The surface this antibody Fv covers on its target, a HAD hydrolase-like protein from Lactobacillus, is a short loop and the helices around it. It offers exposed backbone, several aromatic side chains and a scattering of both positive and negative charges.

Target sequence: MDGTLVDSERLYFQTRKEVLAKYGFDYQKSENNKLLATGFEPTLRYLQQKTGDKVLGQKIFDEALALFNEKRPKIPVF

Starting heavy and light variable domains: VH: QVQLVQSGAEVKKPGASVKVSCKAFGYTFTESGIHWVRQAPGQGLEWVGWIIPNEGDTNYAQKFQGRVTMTRDTSISTAYMELSRLRSDDTAVYYCARFNFYLFAFDIWGQGTMVTVSS VL: DIQMTQSPSSVSASVGDRVTIACRASESIRNGLNWYQQRPGKAPQLLIYAASSLQSGVPSRFSGSGSGTDFTLTINSLQPEDFATYYCQQSFSENATFGGGTKLEIK

Predicted starting complex, target first:
């Protein structure tokens, strides 16, 4: 299995779904699909609108990023 | 390997249209956005717009509104950019780039397609 | 649209030098700033994302810093392969914008 790349795209969605669920919010693939090209601020704005709370939306954004960084595979460099 | 492969160079006359293709390999095409960026000879990079392949949603730079159309065919993992009513200052290399939704950055670029518009 | 102002437009330096390139946004983009390297005749390549995070495979002599409106790319111990043009780009808004570029010429 040398050189097999890990599909990080599925990990993005699952991580965001996991964090939103911790705070009692559902997150569907169809919601994620609308954000795939939009950027930092539209993504944050979406989470703030979905939760109805700017502070919570920012917290979820930050936690999802940190959790993704924790979980993502590290590709060895040689 | 993850890559974006673009269609070949085009020579067009003013007033014509051009359609550039961008085929994705090695990743799930519908799980990342595609942006288009152009570069006139000797000039910097200029953003044209984006498409979300799964939804077909688009967003265009104001400069290109009314002249650019971005589409895709998910069955062949290919994005398209069509630019109409060409003029000489549309001469540029046109790149497609994958938007990595986690990084918020263009982590994979196509090789570029030269479009030359001349009388 | 958010305008990105890059300086200098060109710089000449020697192998082994430290080079610093600046980028300024017309409004706060937090850390939504990326750096790309473009070698002559090639497509751009991602160097740094989120202002300071190195893309996989990028040498540690490259570093990025800043947040808000003022950002810096630094190349420590310049190498011959670093001859290229460097672009900053904001991914804060849905309308991406690029800086004007900095051409690095190695003496």
């Amino acid at each position: 299995m040398d050189g097999t790349l890990v599909d990080s795209e599925r990990l993005y969605f699952q991580t965001r779904k996991e964090v939103l669920a911790k705070y009692g919010f559902d997150y569907q693939k169809s919601e994620n699909n609308k954000l795939l090209a939009t950027g930092f601020e539209p993504t944050l704005r979406y989470l703030q609108q979905k939760t109805g709370d700017k502070v919570l939306g920012q917290k979820i954004f930050d936690e999802a990023l940190a959790l993704f960084n924790e979980k993502r595979p590290k590709i060895p460099v040689f | 390997q993850v890559q974006l492969v673009q269609s070949g160079a085009e020579v067009k006359k003013p007033g014509a249209s051009v359609k550039v293709s961008c085929k994705a390999f090695g990743y799930t095409f519908t799980e990342s956005g595609i942006h288009w960026v152009r570069q006139a000879p000797g000039q910097g990079l200029e953003w044209v717009g984006w498409i979300i392949p799964n939804e077909g949603d688009t967003n265009y730079a104001q400069k290109f509104q009314g002249r650019v159309t971005m589409t895709r065919d998910t069955s062949i993992s290919t994005a398209y950019m069509e630019l109409s009513r060409l003029r000489s200052d549309d001469t540029a290399v046109y790149y497609c780039a994958r938007f990595n939704f986690y990084l918020f950055a263009f982590d994979i670029w196509g090789q570029g397609t030269m479009v030359t518009v001349s009388s | 649209d958010i305008q990105m102002t890059q300086s200098p437009s060109s710089v000449s330096a020697s192998v082994g030098d430290r080079v610093t390139i600046a980028c300024r946004a017309s409004e706060s983009i937090r850390n939504g700033l990326n750096w790309y390297q473009q070698r002559p005749g090639k497509a751009p390549q991602l160097l740094i994302y989120a202002a300071s995070s190195l893309q996989s495979g990028v040498p540690s002599r490259f570093s990025g810093s800043g947040s808000g409106t003022d950002f810096t790319l630094t190349i420590n111990s310049l190498q011959p392969e670093d001859f290229a043009t460097y672009y900053c780009q904001q991914s804060f808004s849905e309308n991406a914008t690029f800086g004007g570029g900095t051409k690095l010429e190695i003496k």

Numbering runs sequentially along each chain and follows no antibody convention. All structures and effects on binding described here are computed predictions, and none has been measured.

The first step, light F92→R in CDR-L3, gives a much better predicted binder. The phenylalanine lies against target F40 and E41, with a backbone hydrogen bond to E41. Arginine preserves all of this and adds a salt bridge to E41 and a backbone bond to F40, though it comes close to the like charge of target R45. Elsewhere, light S93 bonds to the backbone of target G39 and heavy E55 pairs with target K34. The added polar contacts plausibly explain the gain in this background, and the arginine is carried forward.

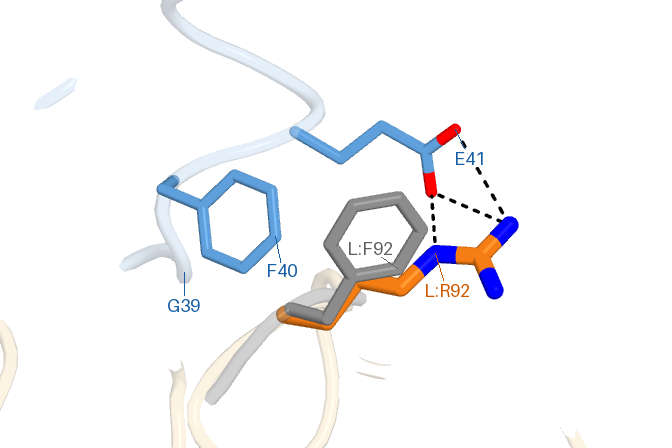
Light F92→R, with the old side chain in gray, the new one in orange and target G39, F40 and E41 in blue. Here and below, any dashes link polar atoms that lie close in one sampled model; only those that persist from model to model count as bonds in the text.

Combining heavy S32→I, G33→Q and F101→V with light R92→I is predicted to weaken binding greatly. The variant cannot be placed reliably, so we have only the old contacts to go on. Heavy S32 hydrogen bonds to target E9, heavy G33 meets target L36 backbone to backbone, and heavy F101 covers target E9, Y12, N32 and L36. Crowding that close approach, shrinking the ring or losing the light-chain salt bridge could each hurt.

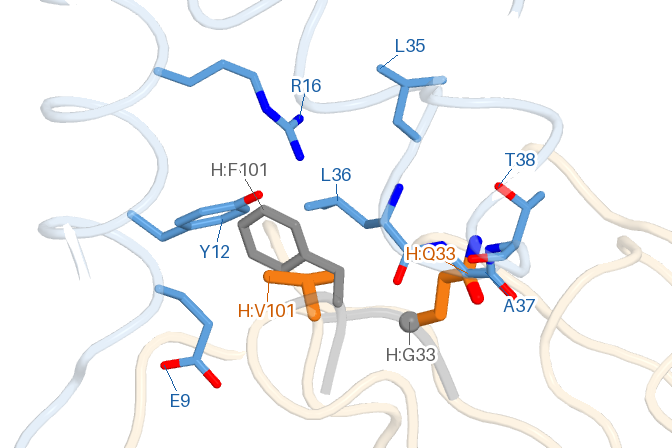
Heavy F101→V and G33→Q, laid onto the earlier pose near target E9, Y12, L36 and A37.

Heavy G33→M, N54→Q and R98→K, together with light E94→L, make a much poorer predicted binder, again with no dependable structure. In the best design so far, heavy N54 hydrogen bonds to target N33, heavy R98 pairs with target E9, and light E94 rests on target T38 and P42. Like the previous step, this one puts a long side chain on heavy G33. That makes the glycine a suspect, although its effect is not isolated.

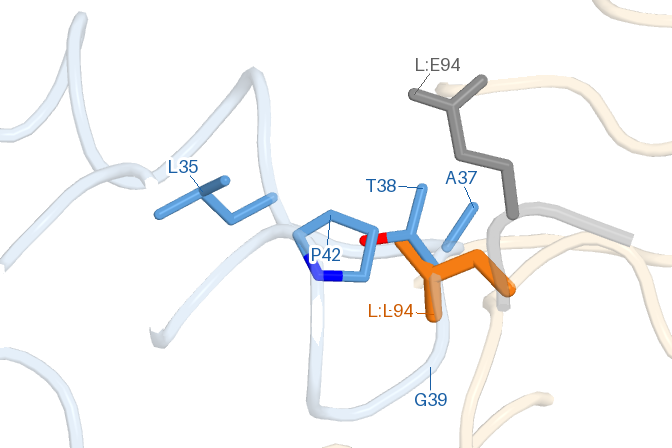
Light E94→L, superimposed on the earlier pose beside target T38, G39 and P42.

With heavy G26→Y and E31→D, both in CDR-H1, the design is a better predicted binder. Position 26 makes no lasting contact with the target as either residue. Glutamate at 31 forms a salt bridge with target R10, whereas the shorter aspartate pairs with target K29 and lies against E9. Both acids sit near target D7. This shift may suit the mixed charges here, but the two replacements cannot be credited separately, and both are kept.

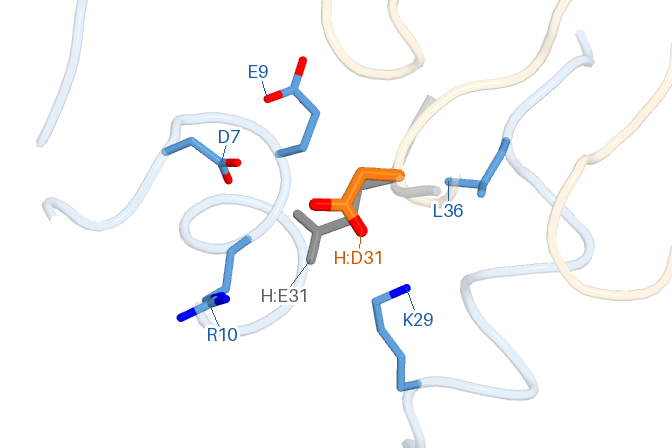
Heavy E31→D among target D7, E9, R10 and K29.

Reversing that charge with heavy D31→R is predicted to weaken binding. Arginine gains a salt bridge to target D7, but gives up the one to K29 and brings its positive charge close to both R10 and K29. The basic residues of this target patch seem to matter more than its acid, so aspartate stays.

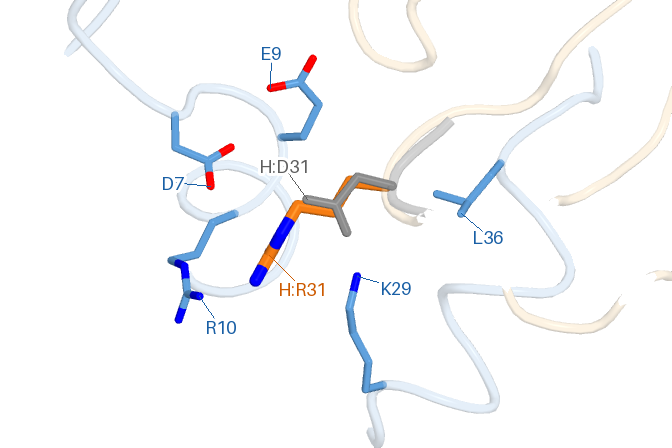
Heavy D31→R beside target D7, E9, R10 and K29.

Heavy H35→K yields a much poorer predicted binder. Histidine touches target A37 and hydrogen bonds to its backbone, and lysine does the same, so the local contacts do not explain the drop. Further off, heavy W50 loses target T38, light S93 loses its bond to target G39, and light E94 leaves target P42. Perhaps a flexible, charged side chain here disturbs the seating of the whole target loop.

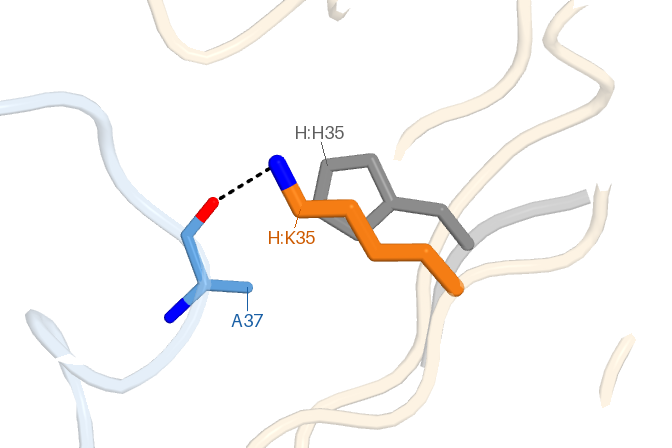
Heavy H35→K next to target A37.

Pairing heavy E55→D with light I29→L leaves predicted binding about the same. The glutamate only grazes target N33 and K34, and the aspartate makes no consistent contact. Light 29 just brushes target F40 as either residue. Such conservative changes at the rim alter little in this model, and neither is kept.

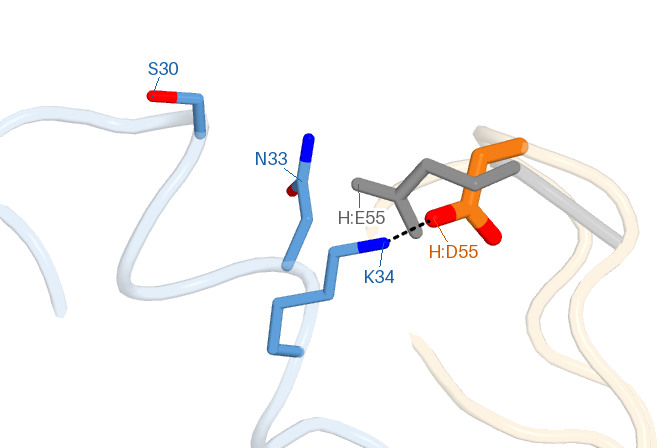
Heavy E55→D near target S30, N33 and K34.

Heavy F101→Y, in CDR-H3, is predicted to strengthen binding. Phenylalanine sits against target E9, Y12 and L36. Tyrosine holds those contacts, extends to target R16 and N32, and hydrogen bonds to N32 and the backbone of E9 and F13. The site appears to suit a ring with a polar tip, which can satisfy groups that phenylalanine cannot. The tyrosine joins the best design so far.

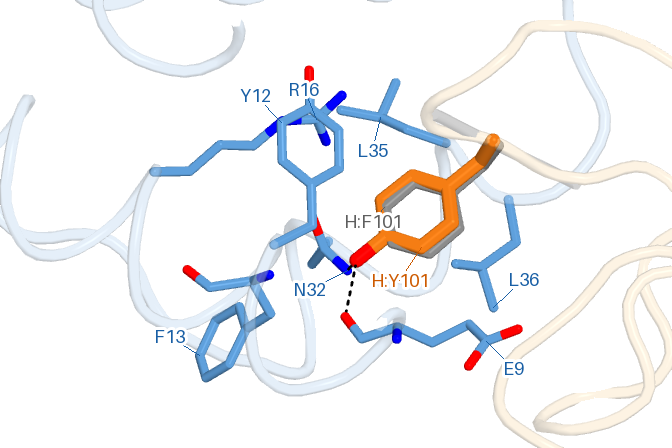
Heavy F101→Y among target E9, Y12, F13, R16, N32 and L36.

After light G32→V, in CDR-L1, predicted binding is essentially unchanged. Valine packs against target F40, which glycine hardly reaches. However, heavy H35 loses its packing against target A37 and heavy Y101 its contact with target R16, among other shifts. Gains and losses may cancel, and the glycine stays.

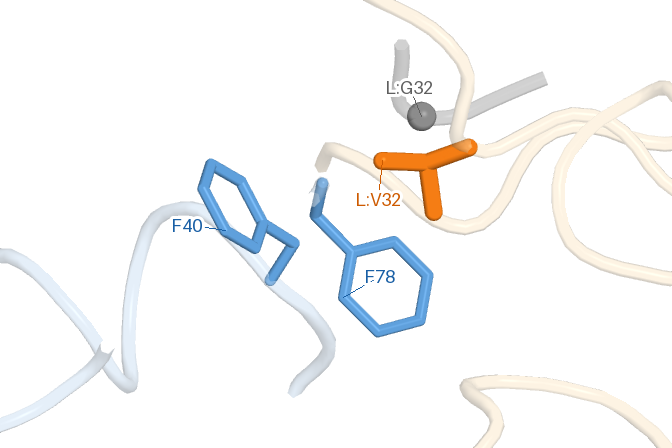
Light G32→V with target F40 and F78.

Heavy D31→R, now in the design carrying heavy Y101, gives a much poorer predicted binder. Here the aspartate bridges to both target R10 and K29. Arginine again pairs with target D7 while facing those positive charges, and heavy Y101 loses its bond to the backbone of target F13. The same direction in two backgrounds supports a preference for an acid at this position.

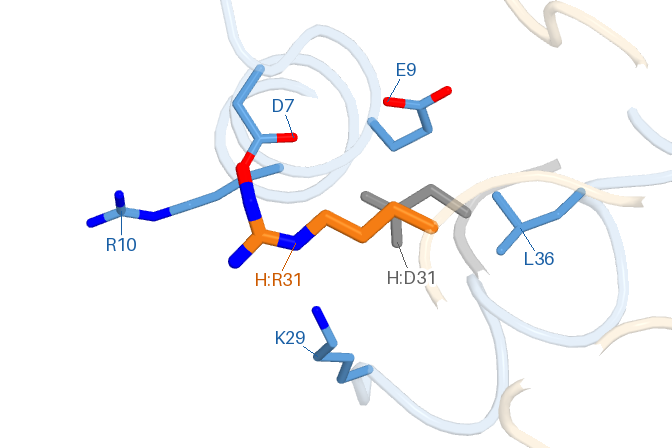
Heavy D31→R with target D7, R10, K29 and their neighbours.

A step combining heavy S32→D and Y102→K with light R30→S and S93→T is predicted to weaken binding sharply, and no trustworthy pose emerges. Beforehand, heavy Y102 lies across target S8, E9, Y12, F68 and R72, while light R30 rests on target F40 and hydrogen bonds to Q58. Lysine would remove a ring from an aromatic patch, serine would shorten the reach of light 30, and aspartate at heavy 32 would sit near the like charge of target E9. Any of these could contribute.

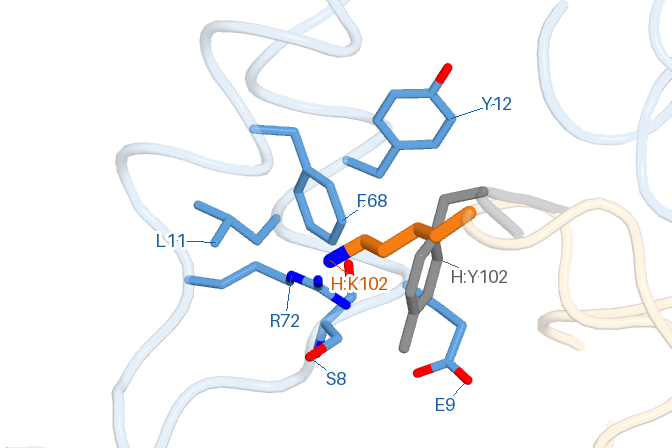
Heavy Y102→K, laid onto the earlier pose by target S8, E9, Y12, F68 and R72.

On its own, heavy E55→D makes a much poorer predicted binder. Locally it gives up only a glancing contact with target K34, which does not account for so large an effect. The model also loses the backbone bond from heavy G33 to target L36 and the hold of heavy Y101 on target E9. Since this replacement was earlier part of a neutral pair, its effect seems to depend on context.

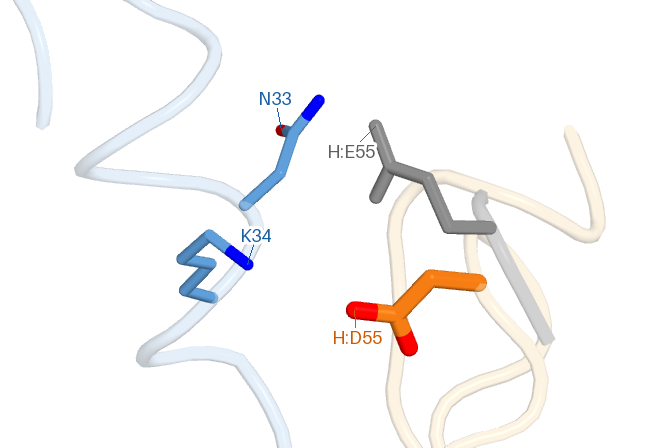
Heavy E55→D beside target N33 and K34.

Heavy I52→D and N54→E, in CDR-H2, are together predicted to weaken binding severely. Isoleucine packs against target K34 and A37, and asparagine against target N33. The variant's position on the target is too uncertain to read new contacts from. A nearby lysine might seem to invite acids, but losing a hydrophobic contact and clustering negative charge beside heavy E55 probably costs more than any pairing returns.

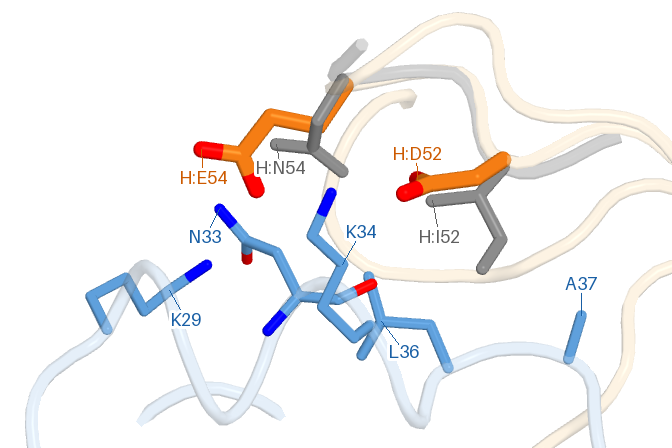
Heavy I52→D and N54→E, superimposed on the earlier pose near target N33, K34 and A37.

The variant with heavy T28→H, I52→Q and F104→M plus light R92→L is a much poorer predicted binder. Heavy 28 is marginal before and makes no steady contact after. Glutamine at heavy 52 trades target K34 and A37 for N33 and L36, methionine at heavy 104 no longer reaches target F61, and leucine at light 92 keeps the backbone bonds but not the salt bridge. The bond between heavy G33 and target L36 also goes. With losses so widespread, no single replacement can be blamed.

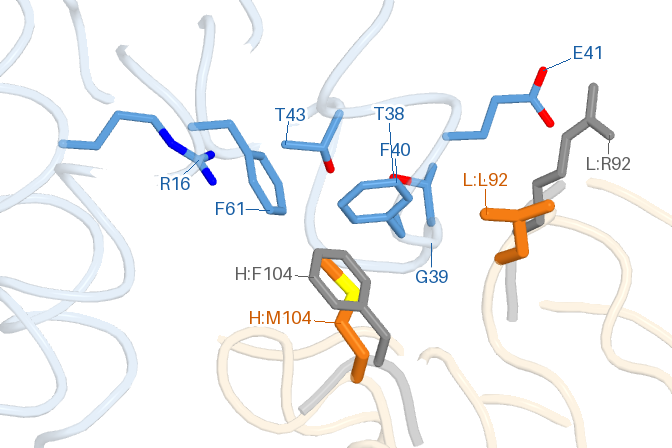
Light R92→L and heavy F104→M around target G39, F40, E41 and F61.

Heavy S32→A and E55→D, with light G32→V and R92→F, are predicted to strengthen binding. The two heavy positions have little direct contact with the target. Light V32 packs against target F40, as does the restored F92, which retains the backbone bonds to target F40 and E41 without a salt bridge. Heavy W50 gains a bond to the backbone of target A37, and heavy F99 reaches target L36. A snugger hydrophobic surround for F40 may help, but valine alone was neutral and heavy E55→D alone was strongly unfavorable, so the gain belongs to the combination. All four are carried forward.

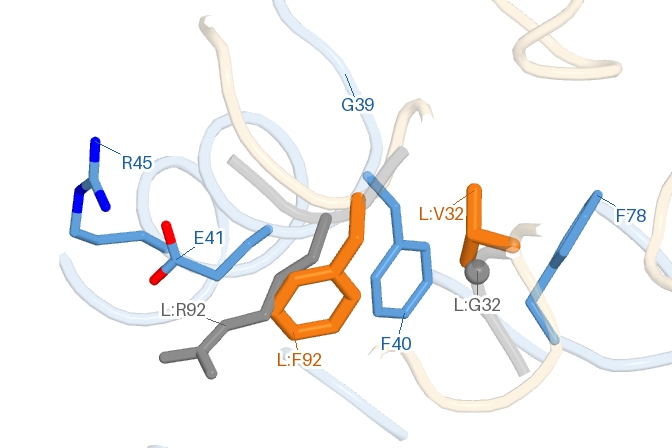
Light R92→F and G32→V near target G39, F40, E41 and R45.

Heavy Y102→P produces a poorer predicted binder. Proline still touches target Y12 and F68 but lacks the tyrosine's reach to S8 and E9, and the salt bridge from heavy R98 to target E9 disappears. Both the smaller surface and proline's constraint on the CDR-H3 backbone are likely costs, and tyrosine is retained.

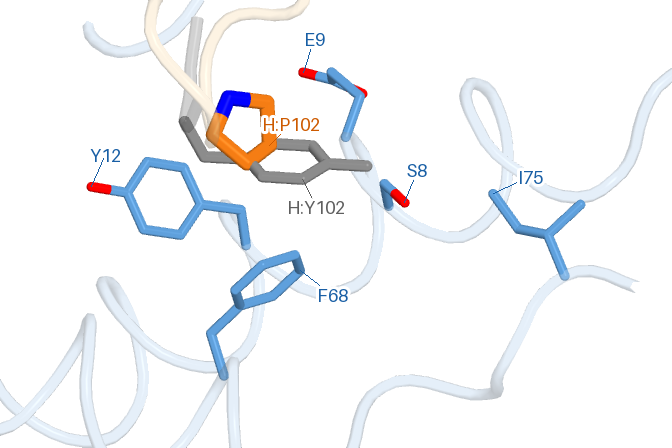
Heavy Y102→P with target S8, E9, Y12 and F68.

Enlarging a nearby ring with heavy F104→W is predicted to weaken binding. Tryptophan keeps the phenylalanine's contacts with target G39, F40 and F61 and adds T43, so the contacts alone do not explain the result. The larger ring may fit this space less comfortably, and phenylalanine stays.

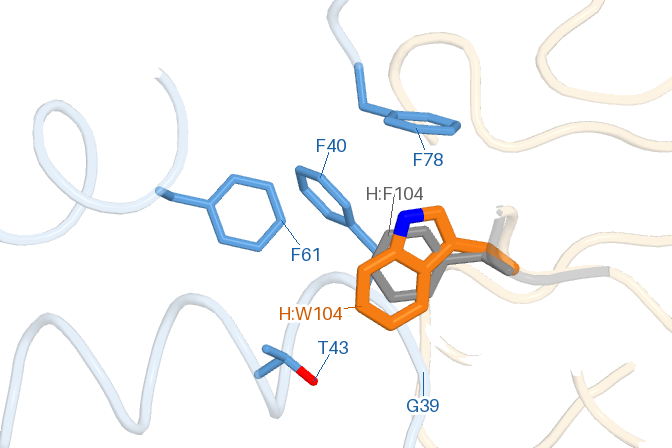
Heavy F104→W among target G39, F40, T43 and F61.

The best design overall carries heavy G26→Y, E31→D, S32→A, E55→D and F101→Y and light G32→V, with light 92 back at phenylalanine. It is a much better predicted binder than the start, and its interface is modelled with confidence.

Final sequences: VH: QVQLVQSGAEVKKPGASVKVSCKAFYYTFTDAGIHWVRQAPGQGLEWVGWIIPNDGDTNYAQKFQGRVTMTRDTSISTAYMELSRLRSDDTAVYYCARFNYYLFAFDIWGQGTMVTVSS VL: DIQMTQSPSSVSASVGDRVTIACRASESIRNVLNWYQQRPGKAPQLLIYAASSLQSGVPSRFSGSGSGTDFTLTINSLQPEDFATYYCQQSFSENATFGGGTKLEIK

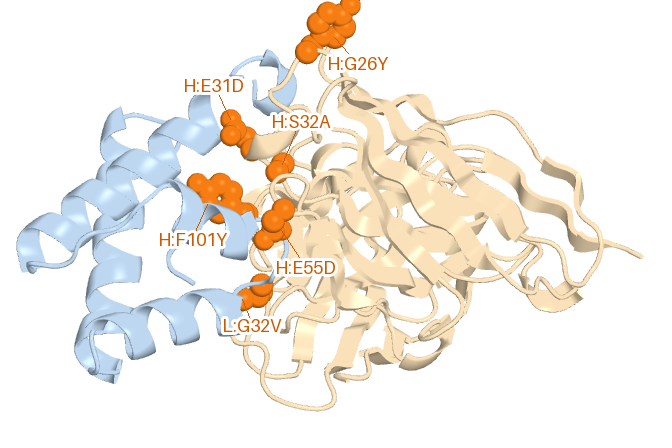
The whole final complex, with the target in pale blue, the binder in pale orange and the side chains that differ from the start as orange spheres.

Against this target, the predictions favor a binder that grips the backbone from target L36 to E41, using heavy G33, H35 and W50 and light S91 and residue 92. Aromatic side chains from CDR-H3 flank that grip: a tyrosine at heavy 101 to pack and hydrogen bond, another at 102 against target Y12 and F68, and a phenylalanine at 104 against target F40 and F61. Light R30, V32 and F92 complete the surround of target F40, although arginine also serves at light 92, depending on the background. Heavy 31 is best acidic, facing target R10 and K29, while heavy R98 pairs with target E9.

The predictions argue against a positive charge at heavy 31 or 35, proline at heavy 102 and tryptophan at heavy 104. Bulk at heavy 33 and polar residues in place of heavy I52 also look unfavorable, though they appear only in combinations. Even a rim position such as heavy 55 needs judging together with the rest of the design.